User: How does this nanobody sit on its target, the regulatory protein ArsR from Fluviicola?

Target: MRAIKPNNYTIEDFQVTIIGEAICHPARKRIVQLLKSNKNLTNTKLSKILNLSKPAITGHLLKLSEANIVDYKYTTHEFKIKLNTNGFNKMEQFIHEIKS

Starting nanobody: QVQLVESGGGSAQPGGSLRLSCAVSGSIQLNSYIGWFRQAPGKQRELVARIRALDGSTNYADSVKGRFTISRDNGWNTVYLQSNSLKPEDSAVYYCNVKRTFESVGLSEHYWGQGTQVTVSS

Here is the predicted structure of the unmutated complex.
Amino acid sequence: MRAIKPNNYTIEDFQVTIIGEAICHPARKRIVQLLKSNKNLTNTKLSKILNLSKPAITGHLLKLSEANIVDYKYTTHEFKIKLNTNGFNKMEQFIHEIKS
Amino acid sequence: QVQLVESGGGSAQPGGSLRLSCAVSGSIQLNSYIGWFRQAPGKQRELVARIRALDGSTNYADSVKGRFTISRDNGWNTVYLQSNSLKPEDSAVYYCNVKRTFESVGLSEHYWGQGTQVTVSS
């Protein structure tokens, strides 16, 4: 018989999990790499580079945004996607603690 | 961390208009909805209108559809609710809200403003 457990997980408790889910796809790994090496990428440019539909790119960006790995900035005429490397901090800390 | 400050509330006659503003401090993330809720005395807080940050799509409560319009500036510094054809049943405290969704783990976070009173005379 399955025991009833209270939900005692918060968004903070899921930080490492959210980062893992964000990069747990080869397309999202590649998006992160492209953003690292290229400024001013848009979802249209990513769609062309990766040969994926714009809705598919948008779904990937949404998962990366959950982990704070990407930010965006609207201007009058463009939507730019920016890498936020601080989004990886909790995963890096966790890995460092386990490997030390 | 997002701070939200509403303004533009007040009194109106039936059929009148008010424009509510929400000043947004901080960054709006792609996995966010930004919008307005309202709460009348003795009632549950209810969604009025929201914008999905991802694609700009909007959603309205049936009770305000066609009368209220939500909008924002290009930088998400201000979110507006243009409230036309006001009725006495629109009287409530109106709250600006940011909802951030974490679909990967089935959770959400909410950020709320202090609220602004809208009163429509009968």
């Amino acid at each position: 018989m399955r025991a009833i457990k209270p939900n005692n997980y918060t968004i903070e408790d899921f930080q490492v999990t959210i980062i893992g889910e964000a990069i747990c796809h080869p397309a999202r790994k590649r998006i992160v790499q492209l953003l690292k090496s290229n400024k001013n990428l848009t979802n249209t440019k990513l769609s062309k580079i990766l040969n994926l539909s714009k809705p598919a790119i948008t779904g990937h960006l949404l998962k990366l945004s959950e982990a704070n790995i990407v930010d965006y900035k609207y201007t009058t005429h463009e939507f730019k996607i920016k890498l936020n490397t601080n989004g990886f901090n909790k995963m890096e800390q966790f890995i460092h603690e386990i490997k030390s | 961390q997002v701070q939200l400050v509403e303004s533009g509330g007040g009194s109106a006659q039936p059929g009148g208009s008010l424009r509510l503003s929400c000043a947004v401090s901080g960054s709006i993330q792609l996995n966010s909805y930004i919008g307005w809720f309202r709460q009348a005395p003795g009632k549950q807080r209810e969604l009025v209108a929201r914008i999905r940050a991802l694609d700009g799509s909007t959603n309205y409560a049936d009770s305000v559809k066609g009368r209220f319009t939500i909008s924002r500036d290009n930088g998400w510094n201000t979110v507006y609710l243009q409230s036309n054809s006001l009725k006495p049943e629109d009287s409530a405290v109106y709250y600006c809200n940011v909802k951030r969704t974490f679909e990967s783990v089935g959770l959400s976070e909410h950020y709320w403003g202090q609220g602004t009173q809208v009163t429509v005379s009968s």

Model: All structures and binding outcomes here are predicted, not measured. Numbering is sequential along each chain, not an antibody scheme.

In CDR3, Phe102, Val105 and Leu107 cover a hydrophobic helical patch of target Ile11, Phe14 and Ile18, while Ser104 hydrogen-bonds to target Glu66. CDR1 and CDR2 meet the target helix bearing Leu62 and Ser65 and the strand bearing Asp71, Tyr72 and Tyr74. Each mutant is compared with its parent, the best design so far.

User: Is binding lower or higher after Phe102→Met, Ser104→Met and Val105→Asn?

Model: Much lower, by prediction. The parent's Phe102 and Val105 cover the hydrophobic patch, and Ser104 bonds to target Glu66. The mutant has no reliable pose, and the three effects cannot be separated.

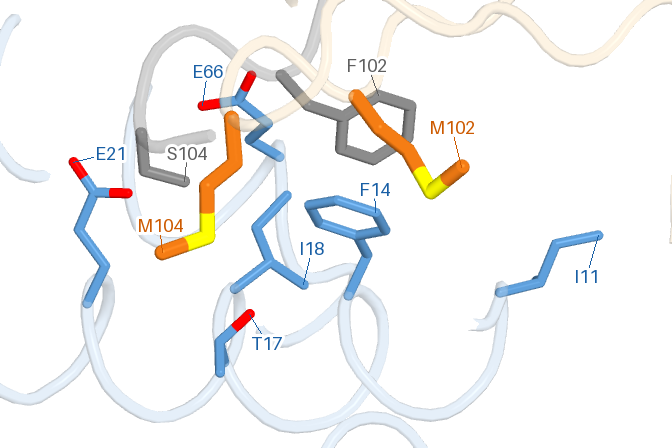
Ser104→Met and Phe102→Met near target Ile11, Ile18 and Glu66, with old side chains gray, new ones orange and target residues blue. Only one of the repeated predictions is pictured each time, with dashes for its possible hydrogen bonds; the text follows the consensus of the predictions, so the two can differ.

User: Ser104→Asn alone: keep or toss?

Model: Toss; predicted binding worsens greatly. Serine rests against target Glu21 and bonds to Glu66 through both backbone and side chain. Asparagine yields no dependable pose, suggesting that polarity alone cannot replace serine's small hydroxyl.

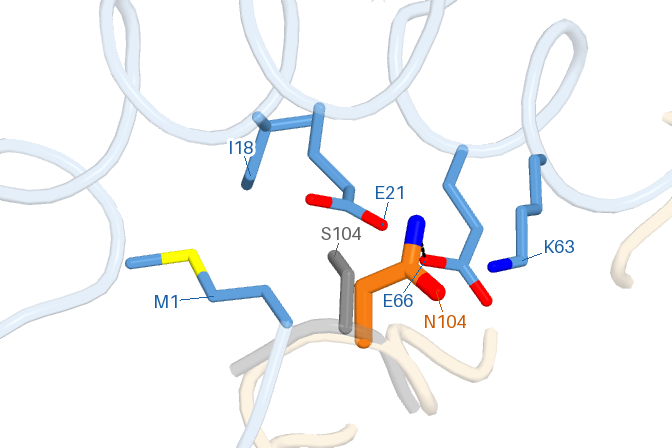
Ser104→Asn near target Glu21, Lys63 and Glu66.

User: Is the mutant with Ile28→Leu, Ala53→Leu and Val105→Trp likely to gain or lose affinity?

Model: It is predicted to lose a great deal. Positions 28 and 53 give up backbone bonds to target Tyr72 and Tyr74 respectively, though Leu53 leans on Tyr72. Trp105 adds target Thr17 to valine's contacts, while Ser104 loses its backbone bond to target Glu66 and bonds to Lys63. The bulky ring may displace the loop.

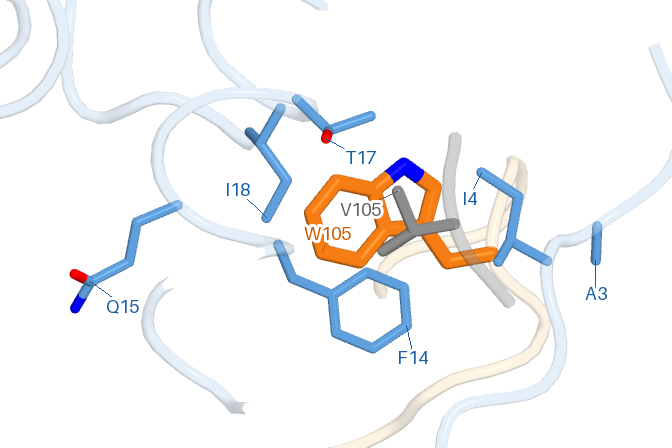
Val105→Trp near target Phe14, Thr17 and Ile18.

User: How does Ile28→Leu alone look for binding?

Model: Unremarkable, with predicted binding about unchanged, so the parent stays. The backbone bond to target Tyr72 fades to a glancing contact and seems dispensable. That points to Leu53 or Trp105 for the previous loss.

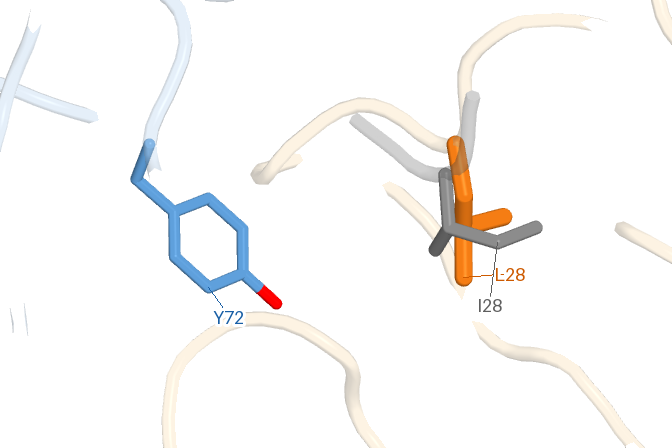
Ile28→Leu beside target Tyr72.

User: A colleague asks how Gln29→Lys compares with the parent. What is your opinion?

Model: It is predicted to bind more strongly and becomes the parent. Glutamine's hydrogen bond to target Asp71 becomes a salt bridge, so the gain probably comes from pairing opposite charges.

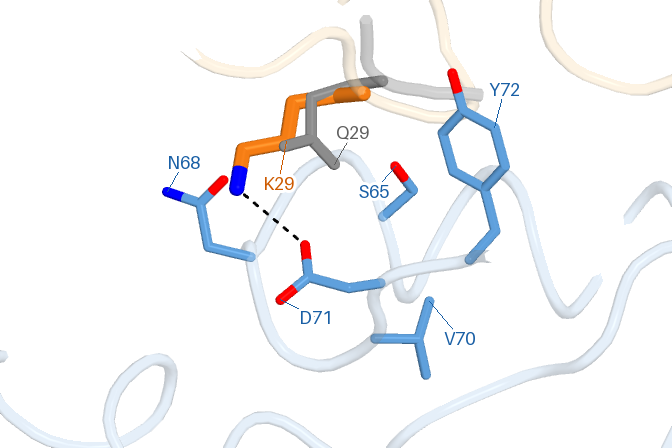
Gln29→Lys near target Asn68, Asp71 and Tyr72.

User: After Leu54→Gly and Thr101→Val, does the nanobody bind more or less avidly?

Model: More avidly, the prediction says, and both carry forward. Leu54 lies against target Thr58 and Leu62, which glycine only grazes. Position 101 hardly reaches target Glu66 either way, and binder Glu103 now sits near that like charge. These contacts don't explain the gain.

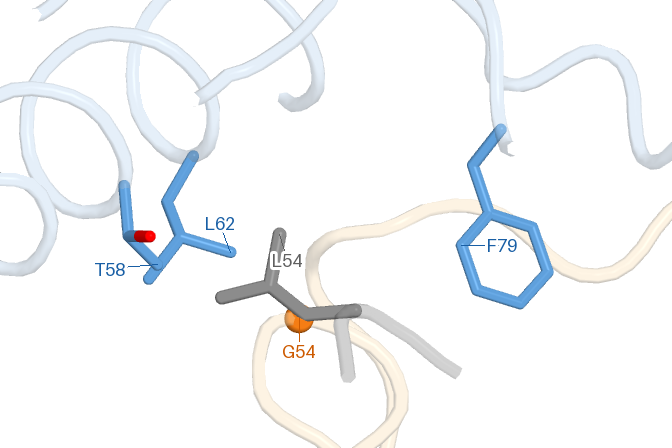
Leu54→Gly near target Thr58, Leu62 and Phe79.

User: Is binding lower or higher after Lys99→Arg, Glu103→Ser and Glu109→Gln?

Model: Neither; it is predicted to be essentially the same, and the parent stays. Ser103 replaces the like-charge pairing with an extra hydrogen bond to target Glu66, without evident net benefit. Position 99 still has no lasting contact, and Gln109 meets target Ile11 as glutamate does.

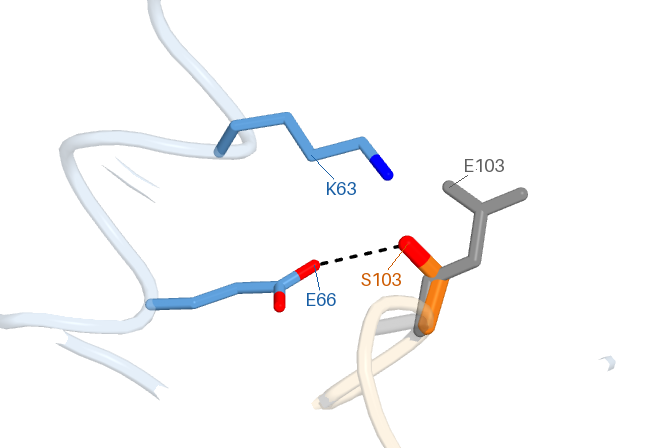
Glu103→Ser near target Lys63 and Glu66.

User: Ala53→Ile with Lys99→Arg and Glu103→Ser: keep or toss?

Model: Either, as predicted binding is about level; the parent is retained. Ala53 has no stable contact in this parent, whereas isoleucine reaches target Tyr72. Ser103 again bonds to target Glu66, and Arg99 stays unengaged. CDR1 gains contacts while binder Trp76 loses a bond to target Tyr74, so the effects may cancel.

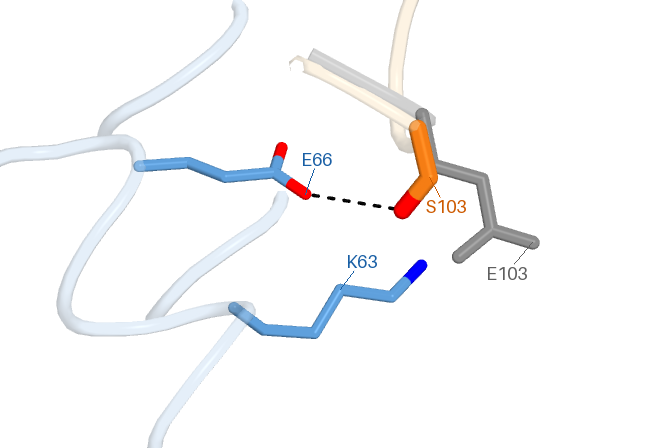
Glu103→Ser beside target Lys63 and Glu66.

User: Would Lys29→Thr with Ser104→Glu gain or lose affinity?

Model: A large loss is expected, and no trustworthy pose emerges. Threonine cannot keep the salt bridge to target Asp71, and Glu104 would put a negative charge where serine meets target Glu21 and Glu66. Either could hurt.

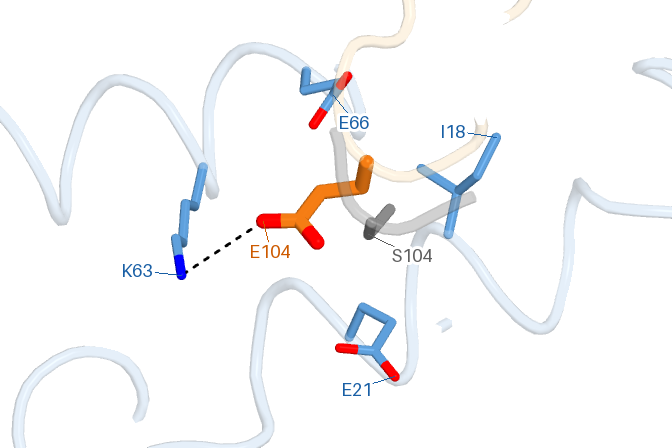
Ser104→Glu near target Glu21, Lys63 and Glu66.

User: How do Arg52→Phe and Phe102→Arg look for binding?

Model: Poor; modelled binding deteriorates sharply. Phe52 settles onto target Leu62, which arginine only brushes. Arg102 keeps target Ile18 and bonds to the Glu66 backbone, but binder positions 102, 107 and 109 all lose target Ile11. A charged group probably suits this greasy patch badly.

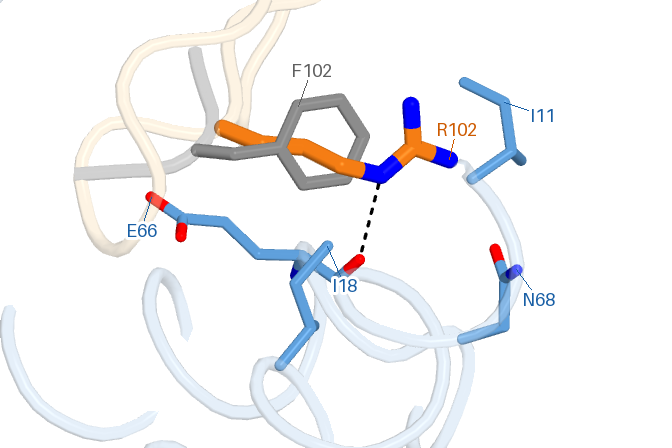
Phe102→Arg near target Ile11, Ile18 and Glu66.

User: My colleague wonders whether Ser104→Ala with Val105→Tyr binds better or worse than the parent. Your view?

Model: Far worse, as predicted. Ala104 keeps the backbone bond to target Glu66 but lacks the hydroxyl bond, and touches target Ile18 instead of Glu21. Tyr105 retains valine's contacts and adds bonds to the backbone of target Phe14 and Gln15. The missing hydroxyl or the added bulk could be responsible.

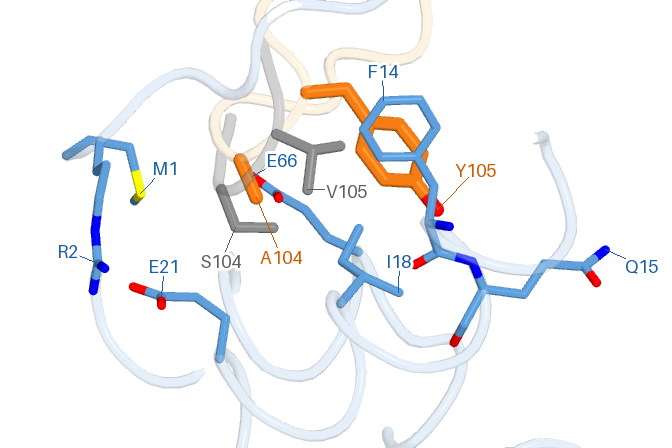
Val105→Tyr and Ser104→Ala near target Phe14, Gln15, Ile18 and Glu66.

User: After Phe102→Leu and Glu103→Asp, is binding more or less avid?

Model: Much less avid, by prediction, with no reliable pose. In the parent, Phe102 spans target Ile11, Ile18 and Glu66, and Glu103 makes a backbone bond to that glutamate. Leucine may be too small to replace the ring, though Asp103 could also disturb the loop.

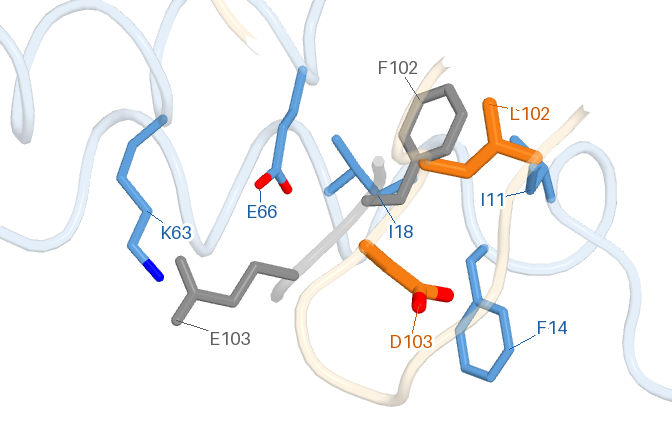
Phe102→Leu and Glu103→Asp laid onto the parent's pose, near target Ile11, Ile18 and Glu66.

User: Is binding lower or higher after Ile28→Pro, Arg52→Tyr and Ala53→Ile?

Model: Higher, by prediction, and this mutant becomes the parent. Three positions with little contact now engage: Pro28 makes a backbone bond to target Tyr72, Ile53 presses on that ring, and Tyr52 covers target Leu62. In the binder's framework, Asn74 now touches and bonds to target Tyr74, while Trp76 trades its bond to that residue for contact with target Tyr72. Fuller coverage plausibly helps, but no single change can be credited.

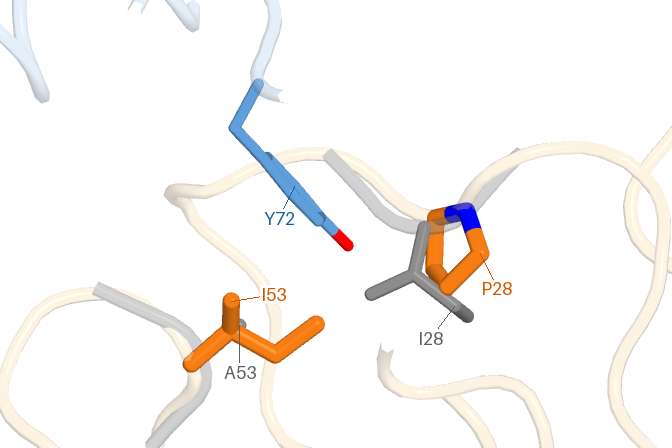
Ile28→Pro and Ala53→Ile beside target Tyr72.

User: Leu30→Val with Gly54→Leu: keep or toss?

Model: Toss; predicted binding falls steeply. Leu54 reaches target Thr58, Leu62 and Phe79, but Val30 loses leucine's hold on target Ser65, keeping only Tyr72. Binder Pro28 loses its backbone bond, and Asn31 no longer nestles against target Ser65 and Glu66. Either the shorter valine or the bulk at 54 may unseat CDR1.

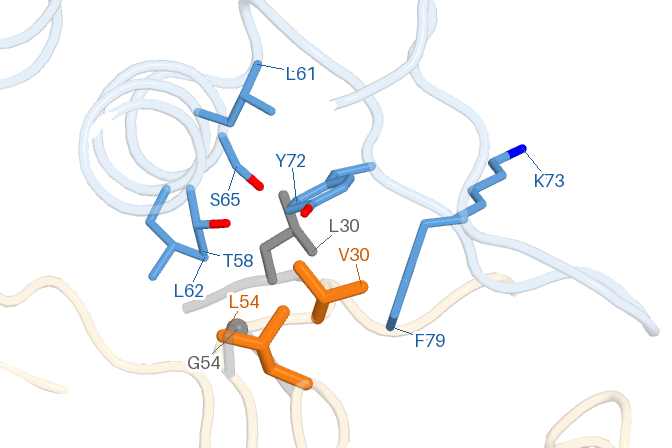
Leu30→Val and Gly54→Leu near target Leu62, Ser65, Tyr72 and Phe79.

User: Assess whether Lys99→Pro with Leu107→Phe gains or loses affinity.

Model: It is expected to lose heavily, and its pose is uncertain. Lys99 has no lasting target contact, but proline could distort the base of CDR3. Leu107 fits against target Thr10, Ile11 and Phe14, where phenylalanine might be crowded.

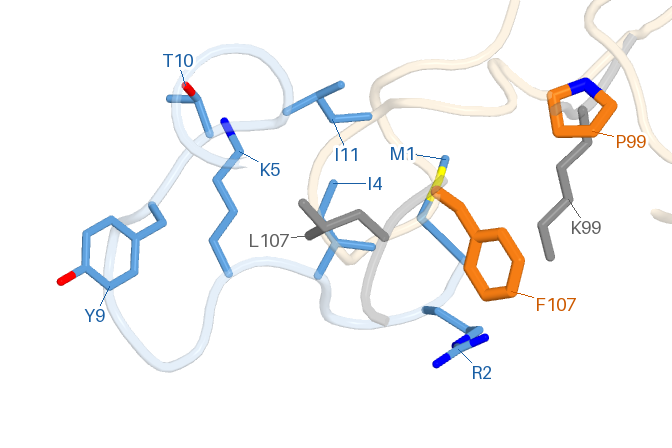
Leu107→Phe and Lys99→Pro laid onto the parent's pose, near target Tyr9, Thr10 and Ile11.

User: How do Val105→Tyr and His110→Ile look?

Model: Poor; computed binding is far weaker. Position 110 stays unengaged. Tyr105 adds contact with target Thr17 and a bond to Glu21, but Ser104 loses target Glu21 and its backbone bond to Glu66, gaining a bond to Lys63. This echoes the Trp105 mutant, suggesting that large rings here disturb their neighbor.

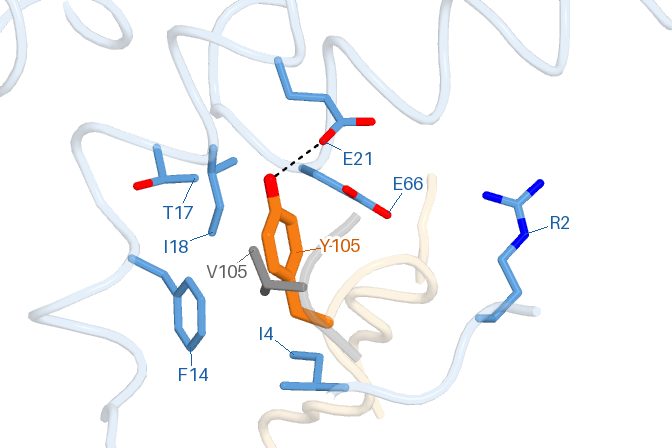
Val105→Tyr near target Phe14, Thr17, Ile18 and Glu21.

User: Which design is best overall?

Model: The one carrying Ile28→Pro, Gln29→Lys, Arg52→Tyr, Ala53→Ile, Leu54→Gly and Thr101→Val. It is predicted to bind far better than the start, with a confidently modelled interface.

Final nanobody: QVQLVESGGGSAQPGGSLRLSCAVSGSPKLNSYIGWFRQAPGKQRELVARIYIGDGSTNYADSVKGRFTISRDNGWNTVYLQSNSLKPEDSAVYYCNVKRVFESVGLSEHYWGQGTQVTVSS

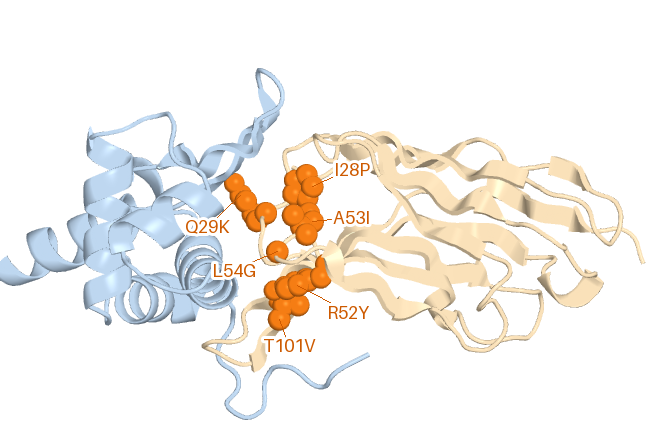
The final complex, with the target pale blue, the binder pale orange and side chains that differ from the start as orange spheres.

User: What does this target want from a binder?

Model: The predictions favor hydrophobic Phe102, compact Val105 and Leu107 over target Ile11, Phe14 and Ile18, with a small hydroxyl at binder 104 bonding to target Glu66. They favor a positive charge at 29 facing target Asp71, and Leu30 against target Ser65 and Tyr72. Pro28, Tyr52 and Ile53 are favored as a group around target Tyr72 and Leu62, and Gly54 with Val101 as a pair.

They disfavor replacing Ser104 and, on evidence from combined changes only, large rings at 105 or charged or smaller residues at 102. Extra contacts are no sure gain when the existing hold on target Ile11, Ser65 or Glu66 is given up.